# Editing a minibinder against a LysR family regulator

The surface covered by this binder runs across a group of helices, along a strand and into the adjoining loops of a LysR family transcriptional regulator from Enterobacteriaceae. It is mostly polar, rich in serine, glutamine and arginine, with a few hydrophobic side chains among them. The binder, a 94-residue minibinder, met it with its second strand, its first helix and the loop that follows.

Target sequence: MELRQLRYFVRIIETGSMGSAAQDLDIGVSALSQQMSRLENELAIRLLQRTSRGVTPTNAGLAFYSQAQLALRHADNAILAAREARLSGHVSVGMAPSTASILGILYPCHAGKLCRCPTACGGKLVR

Starting binder: STHTATVTVTVEGPDGKKVTETSPVEYDEDDIMIVINVVMDMIFILADEAGVDLDEDDFEVIKLEDRSARIKINGKNYILRIDENGNVTLEEIQ

Computed backbone of the complex, before any changes:
């Protein structure tokens, strides 16, 4: 199971249409359909009801949709956490408030906030 | 091993207007059901465009073989084949 399959599935539910979802995702309809078939086959569960009028979730599809949105949010949060940790490795300088600058990589300061420079945070609050 | 099939689907609406789409499909040699599912989804999308009302209950896979399948669509029987060049055909049968 891949995160892109969850993104594709969520977009299909949000648009109610394979065609509209494929357009929004900038992929071919056959590629989207193939990924949904692979997902449903791997789970051995039907998630989508398909008609000429559109696509709706099954009962299992509704339950999966709720959890897929959470999984995608957690994946996005993991990326954000990694970016903030990378920014925490920064060069710091002690500065007067009028000349303060943050250089290099951010470091964790306190209360879950990040600073570009361990010593640059001493004179100002980081959001 | 992974192969590529070329799927061309044409749907004719009640006014006789035809809507056609061609698309590549990647599939594993042992899983023709991927090709069938893509064909089905393309039929649904084109049916909407052509004003034809279909749903999943109108589709039934009756028999599945290595490079072909017998499918019932809206009460009619078809055979889907993947030829040696990777072209997918859907032909009505009795």
């Amino acid at each position: 199971m891949e995160l892109r399959q969850l993104r594709y599935f969520v977009r299909i539910i949000e648009t109610g249409s394979m065609g509209s979802a494929a357009q929004d995702l900038d992929i071919g309809v056959s590629a989207l359909s193939q990924q949904m078939s692979r997902l449903e086959n791997e789970l051995a569960i039907r998630l989508l009801q398909r008609t000429s009028r559109g696509v709706t979730p099954t009962n299992a599809g509704l339950a999966f949709y709720s959890q897929a949105q959470l999984a995608l949010r957690h994946a996005d949060n993991a990326i954000l956490a990694a970016r903030e940790a990378r920014l925490s490795g920064h060069v710091s300088v002690g500065m007067a408030p009028s000349t303060a600058s943050i250089l290099g990589i951010l470091y964790p300061c306190h209360a879950g906030k990040l600073c570009r420079c361990p010593t640059a945070c001493g004179g100002k609050l980081v959001r | 091993s992974t192969h590529t099939a070329t799927v061309t689907v044409t749907v004719e609406g009640p006014d006789g207007k035809k809507v056609t789409e061609t698309s590549p499909v990647e599939y594993d040699e042992d899983d023709i059901m991927i090709v069938i599912n893509v064909v089905m989804d393309m039929i649904f999308i084109l049916a909407d465009e052509a004003g034809v009302d279909l749903d999943e209950d109108d589709f039934e896979v009756i028999k599945l073989e290595d490079r072909s399948a017998r499918i019932k669509i809206n009460g009619k029987n078809y055979i889907l084949r993947i030829d040696e060049n990777g072209n997918v055909t859907l032909e009505e049968i009795q």

All structures and binding effects described here were computed, and none was measured.

## S23Q + E26A + L54F + D55E

The first mutant, S23Q + E26A + L54F + D55E, was predicted to weaken binding relative to the starting design. Originally, the binder's strand residues S23 and E26 made hydrogen bonds to target S30 and Q34, while in the loop L54 bonded to target S52 and D55 lay against T51. The mutant could not be placed reliably on the target, and no single edit could be blamed. The starting design was kept.

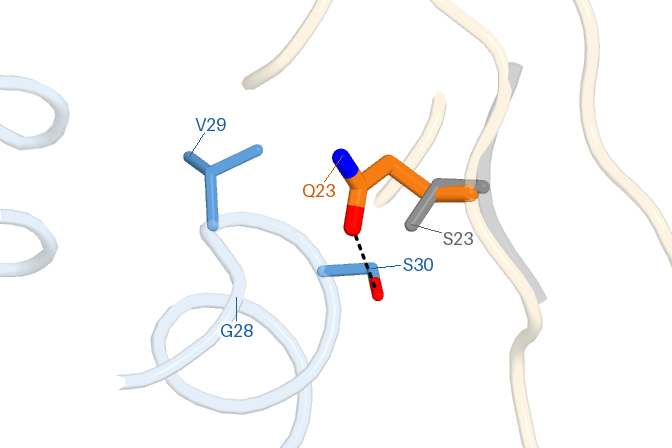
S23Q near target G28, V29 and S30, with the old side chain in gray, the new one in orange and target residues in blue. Here and below, any dashes link polar atoms that lie close in one sampled model; only those that persist from model to model count as bonds in the text.

## I34M

I34M was predicted to stabilize the complex. The isoleucine, in the binder's first helix, had only grazed target Q34, S37, R38 and N41, whereas methionine settled against Q34 and S37. Its longer, unbranched side chain probably reached a surface that the stiffer isoleucine could not. This mutant became the best design so far.

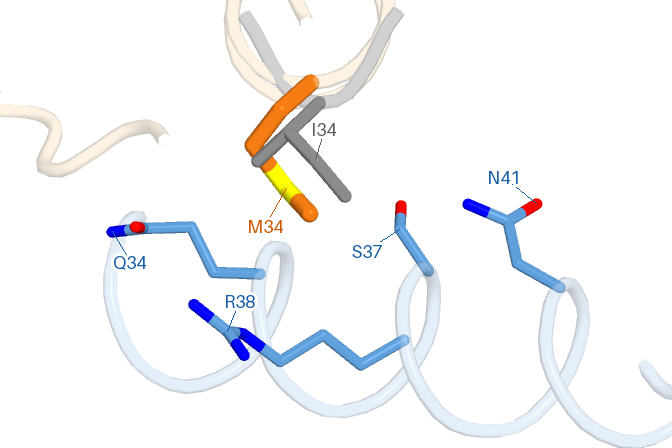
I34M with target Q34, S37, R38 and N41.

## E26R

With E26R, binding was predicted to weaken sharply, and the edit was dropped. Binder E26 had made a backbone hydrogen bond with target Q34, and the arginine mutant had no dependable docked structure. Charge reversal next to an arginine-rich surface is a plausible cause, since the backbone itself would still be available for bonding.

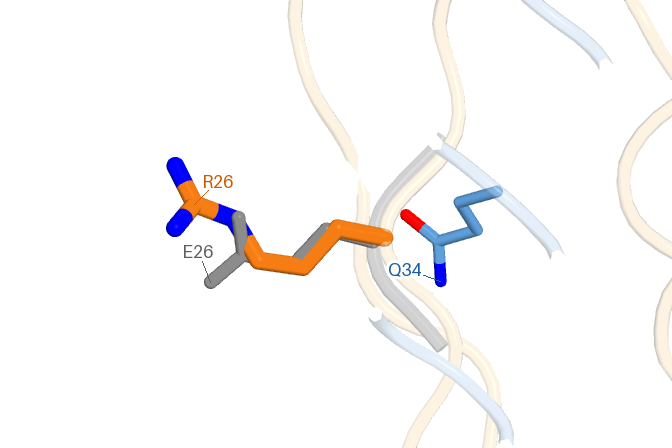
E26R beside target Q34.

## D48G

Removing a side chain with D48G was predicted to strengthen binding. The aspartate, late in the binder's helix, had rested against target S52, and glycine left only a faint contact. Less contact was thus favored, perhaps because the target's loop needed room to lie against the binder. G48 joined M34 in the best design so far.

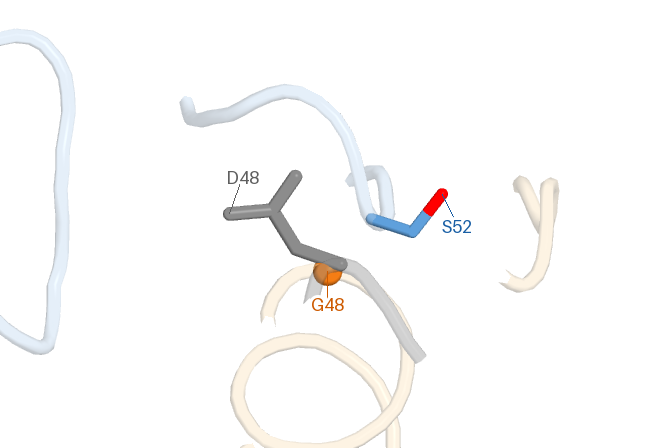
D48G beside target S52.

## D55R

D55R was predicted to destabilize the complex and was not kept. Binder D55 had sat against target T51, but arginine merely brushed R50 and T51, and the neighboring binder residue E56 lost its packing with Q49 and R50. A long, positive side chain probably fitted poorly between the target's R50 and R53.

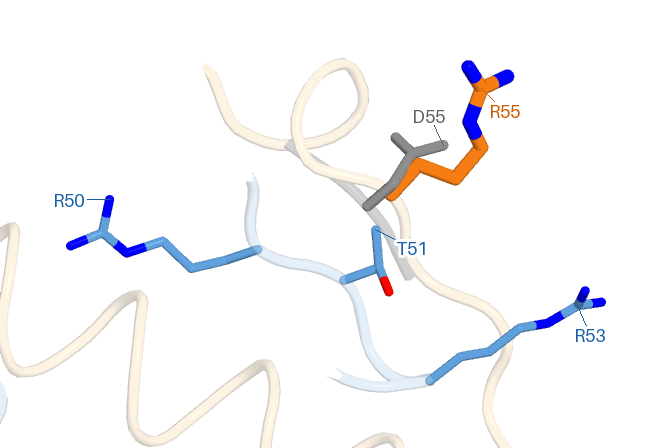
D55R with target R50, T51 and R53.

## H3E

H3E left predicted binding essentially unchanged. Neither histidine nor glutamate at this position in the binder's first strand made a lasting contact with the target, so the added negative charge had no evident partner. H3 stayed.

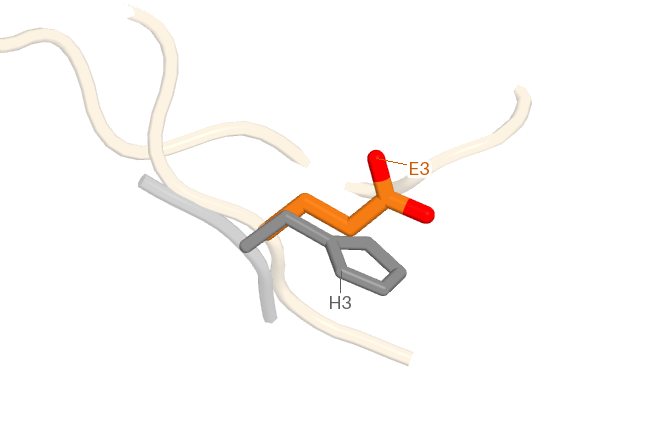
H3E, with no target residue close enough to be drawn.

## P24N + F44N

The pair P24N + F44N was predicted to destabilize the complex severely and was discarded. Binder P24 had made a backbone hydrogen bond with target S30, and F44, in the helix, had covered R50, T51 and S52. The mutant's position on the target was too uncertain to read new contacts. Losing either the proline's rigidity or the ring's hydrophobic surface could have been responsible.

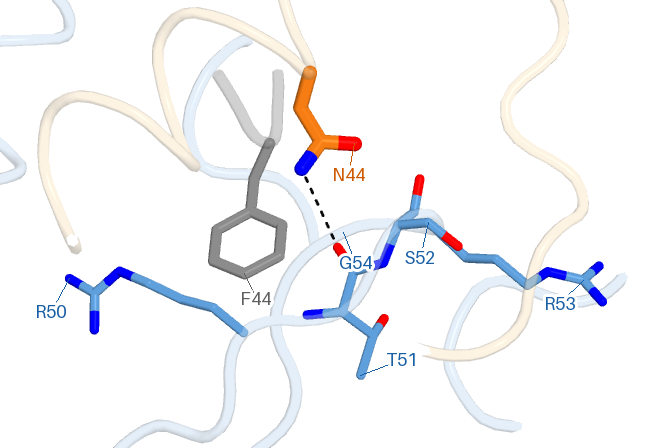
F44N with target R50, T51, S52, R53 and G54.

## G48L

G48L was predicted to weaken binding compared with the best design so far. Leucine restored close contact with target S52. Elsewhere, binder D41 gained packing with target M18 and R50, and I45 with G19. These extra contacts did not explain the outcome, although it agreed with the earlier preference for no side chain here. Glycine was retained.

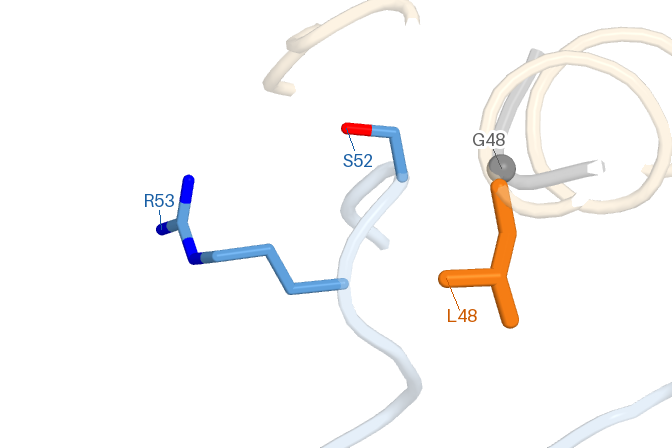
G48L with target S52 and R53.

## D53F + D55E

Two loop edits, D53F + D55E, were together predicted to destabilize the complex. Binder D53 had formed a salt bridge with target R53, and phenylalanine lay against that arginine instead. E55 took over the salt bridge but gave up the contact with target T51, while binder D41 gained packing with R50. The relocated charge pair may have been a poor substitute for the original arrangement. Neither edit was kept.

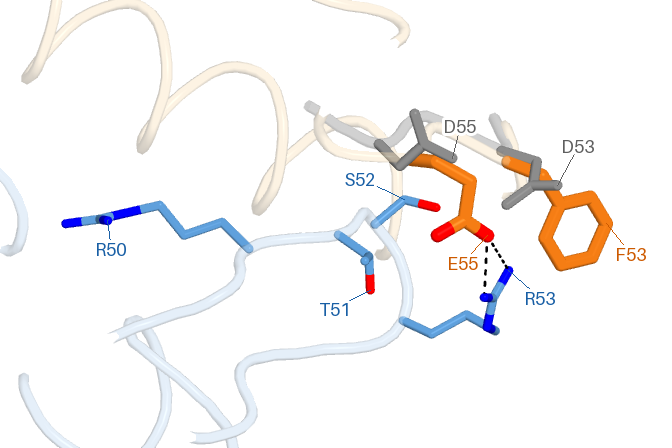
D53F and D55E with target R50, T51, S52 and R53.

## S23G + F44L

S23G + F44L was predicted to strengthen binding greatly. In the binder's strand, glycine gave up the serine's hydrogen bond to target S30. In the helix, leucine kept the phenylalanine's contacts with R50 and T51 but not with S52. Meanwhile binder D41 gained contact with target M18, and I45 with G19.

The smaller side chains may have let the helix seat better, though G48L had gained those same contacts without benefit. The credit could not be divided between the edits, and both entered the best design so far.

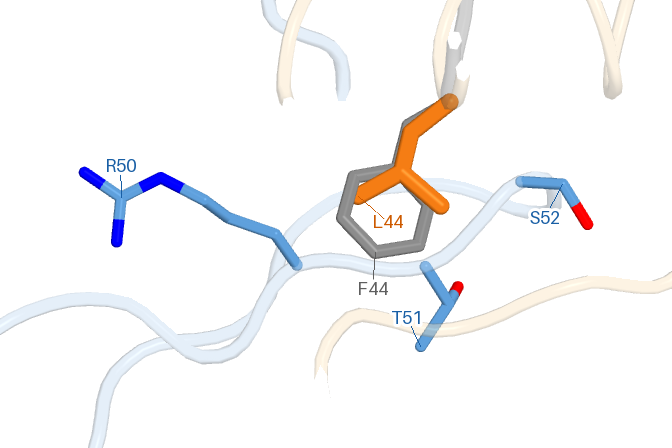
F44L with target R50, T51 and S52.

## E26V + L44F + D53P + D55G

The mutant E26V + L44F + D53P + D55G was predicted to weaken binding and was set aside. Binder V26 kept the backbone hydrogen bond to target Q34 and made one to R38, but lost the salt bridge that E26 had been forming with R38. F44 shifted from target R50 and T51 to R50, G54 and V55. P53 lay against S52 in place of the salt bridge to R53, and G55 only skimmed the target.

Binder V52 and L54 also lost backbone hydrogen bonds to target S52, and I45 lost contact with G19. Removing three acidic residues and disturbing the loop probably cost more than the new contacts returned.

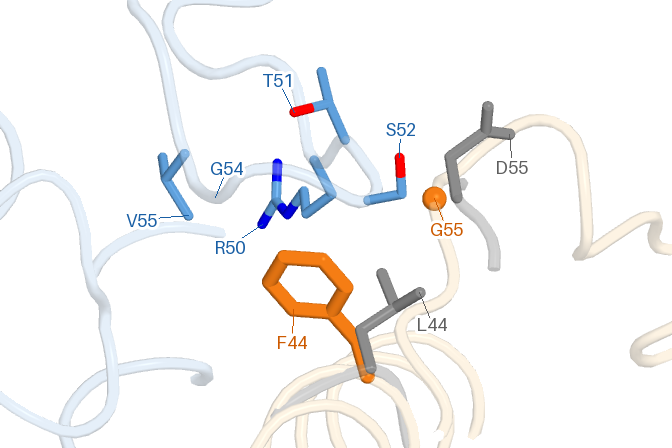
L44F and D55G with target R50, T51, S52, G54 and V55.

## G48L alongside G23 and L44

In the presence of G23 and L44, G48L was again predicted to destabilize the complex. The leucine made only glancing contact with target S52 and R53, so it added bulk with little packing in return. Glycine remained, its advantage having survived the replacement of F44 one helical turn away.

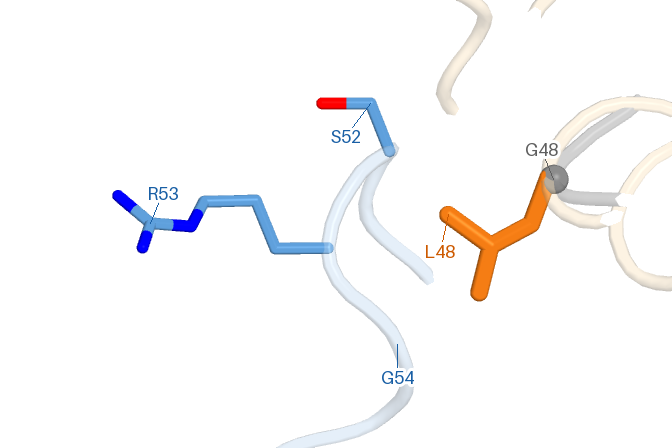
G48L with target S52, R53 and G54.

## I45L

For I45L, predicted binding was about the same. The isoleucine in the binder's helix had lain against target M18, G19 and V29, and leucine kept G19 and V29 while losing M18. This hydrophobic patch seemed to tolerate a change in side-chain branching. I45 was left in place.

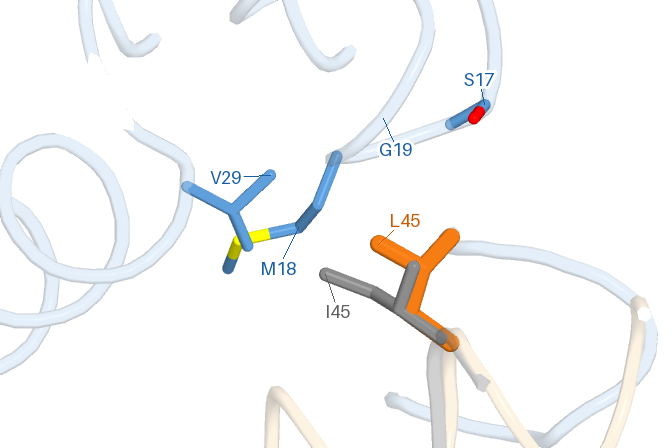
I45L with target S17, M18, G19 and V29.

## V38A

V38A was predicted to weaken binding drastically and was rejected. The valine in the binder's helix had nestled against target S30, S33 and Q34, while alanine hardly reached S33 and Q34. Binder M34, a turn away, also lost its packing with target Q34 and S37. The valine apparently both filled space against the target helix and supported its neighbor's fit.

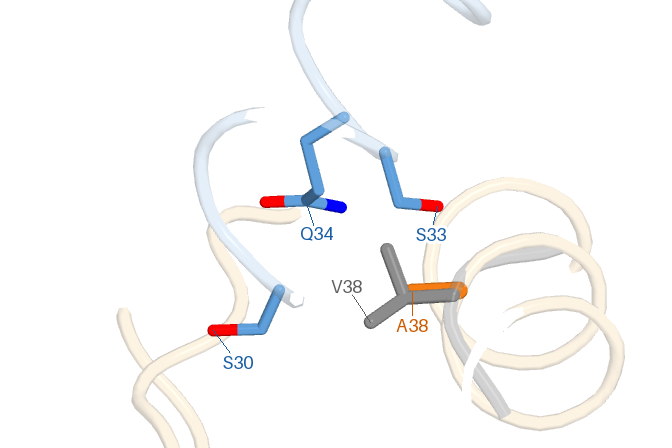
V38A with target S30, S33 and Q34.

## E56D

E56D had no appreciable effect on the predicted stability of the complex. In the binder's loop, the shorter acid kept the salt bridge to target R46, along with packing and backbone hydrogen bonds to R50. It lost the salt bridge to R50 and the contact with Q49, and binder I45 lost G19. The preserved interactions were presumably the more important ones. E56 was retained.

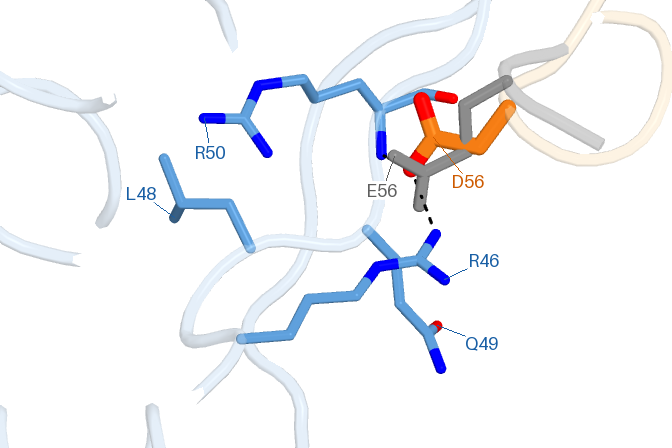
E56D with target R46, L48, Q49 and R50.

## D55Y

D55Y was predicted to weaken binding, so aspartate stayed. Tyrosine still lay against target T51, but binder E56 lost its packing with Q49, as it had with D55R. Both replacements were larger and removed a negative charge near the target's arginines, and either feature could have mattered.

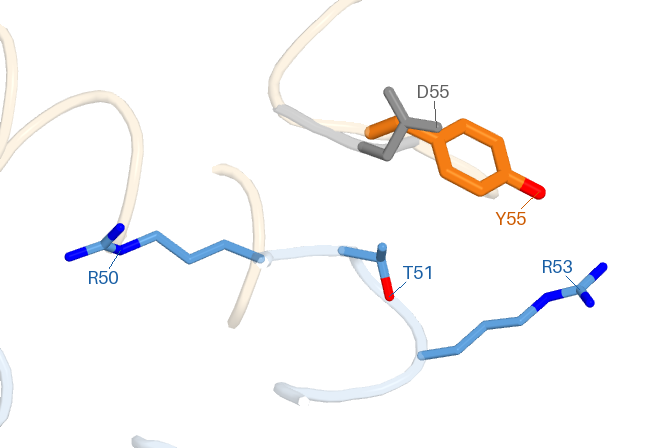
D55Y with target R50, T51 and R53.

## D41E

The conservative edit D41E was predicted to destabilize the complex strongly and was not adopted. In the binder's helix, glutamate preserved the aspartate's packing with target M18 and S33, its hydrogen bond to S33 and its salt bridge to R50. It even added packing with R50, although binder I45 lost G19. These changes hardly accounted for so large an effect. The extra methylene may have strained a closely fitted polar site.

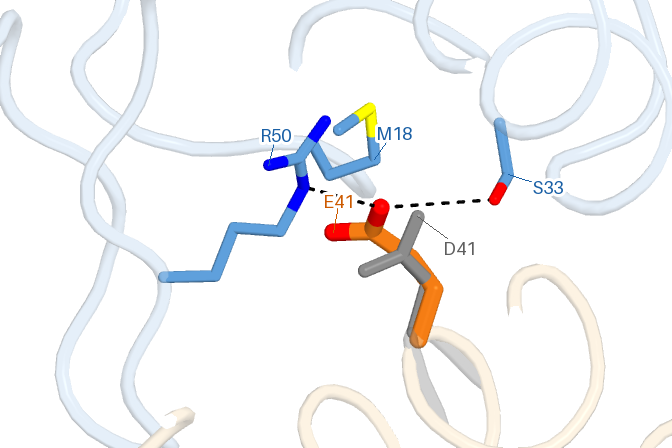
D41E with target M18, S33 and R50.

## G48D

Restoring the original aspartate with G48D was predicted to weaken binding. D48 again rested against target S52, and binder L44 gained contact with that serine too. Glycine had now been favored over both a charged and a hydrophobic side chain, suggesting that size mattered more than polarity here. G48 was kept.

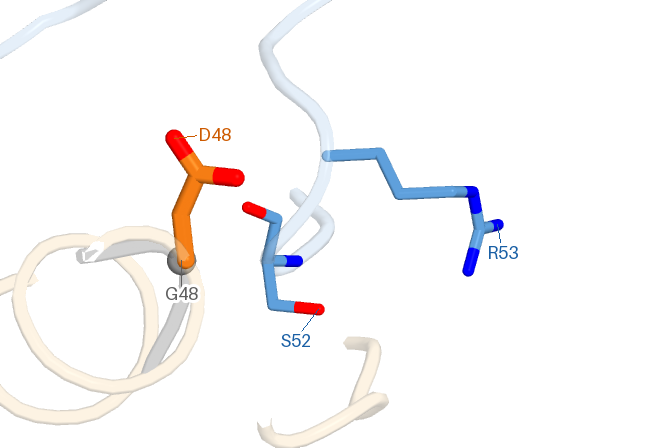
G48D with target S52 and R53.

## T2M + K18T + E21D + I45V

Together, T2M + K18T + E21D + I45V were predicted to stabilize the complex. The three edited strand positions of the binder had made no lasting target contact. Afterwards M2 grazed target R38, D21 grazed V29, and T18 remained out of contact. V45 kept the isoleucine's contacts with target M18, G19 and V29, and binder M42 gained packing with S30. A smaller residue at 45 may have let the helix settle closer, but no edit was tested alone. All four were carried forward.

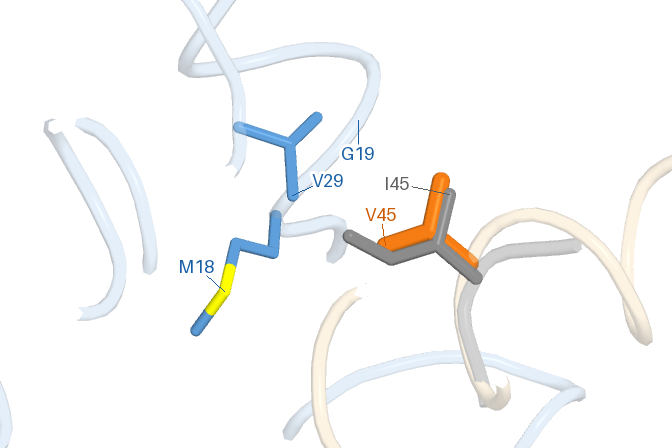
I45V with target M18, G19 and V29.

## The final design

That mutant was the best design overall, carrying T2M + K18T + E21D + S23G + I34M + F44L + I45V + D48G. It was predicted to bind far more strongly than the starting design, with a confidently modelled interface.

Final binder: SMHTATVTVTVEGPDGKTVTDTGPVEYDEDDIMMVINVVMDMILVLAGEAGVDLDEDDFEVIKLEDRSARIKINGKNYILRIDENGNVTLEEIQ

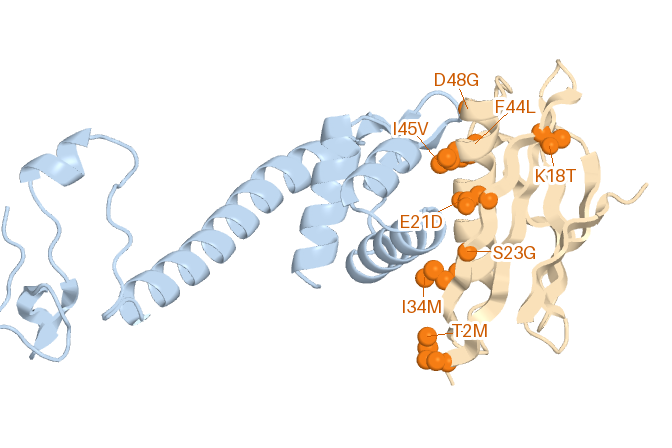
The whole final complex, with the target in pale blue, the binder in pale orange and side chains that differ from the start as orange spheres.

## What this target wants from a binder

The predictions favored a closely fitted helix with medium-sized hydrophobic side chains: methionine at binder position 34 against target Q34 and S37, valine at 38 against S30, S33 and Q34, and an aliphatic residue at 45 over M18, G19 and V29. Leucine at 44, against target R50 and T51, was favored together with glycine at 23. Position 41 called for a short acid linking target S33 and R50, and position 48 for glycine beside S52.

Around the helix, the predictions favored acidic residues near the target's arginines: binder E26 near R38, D53 at R53, D55 beside T51, and either acid at 56 for R46. The best design also kept backbone hydrogen bonds from its strand to target S30 and Q34, and from its loop to R50 and S52.

The changes to avoid, by these predictions, were arginine at binder position 26, shrinking V38, lengthening D41, adding a side chain at 48 and placing a bulky residue at 55. Added contact alone was a poor guide to predicted binding on this surface.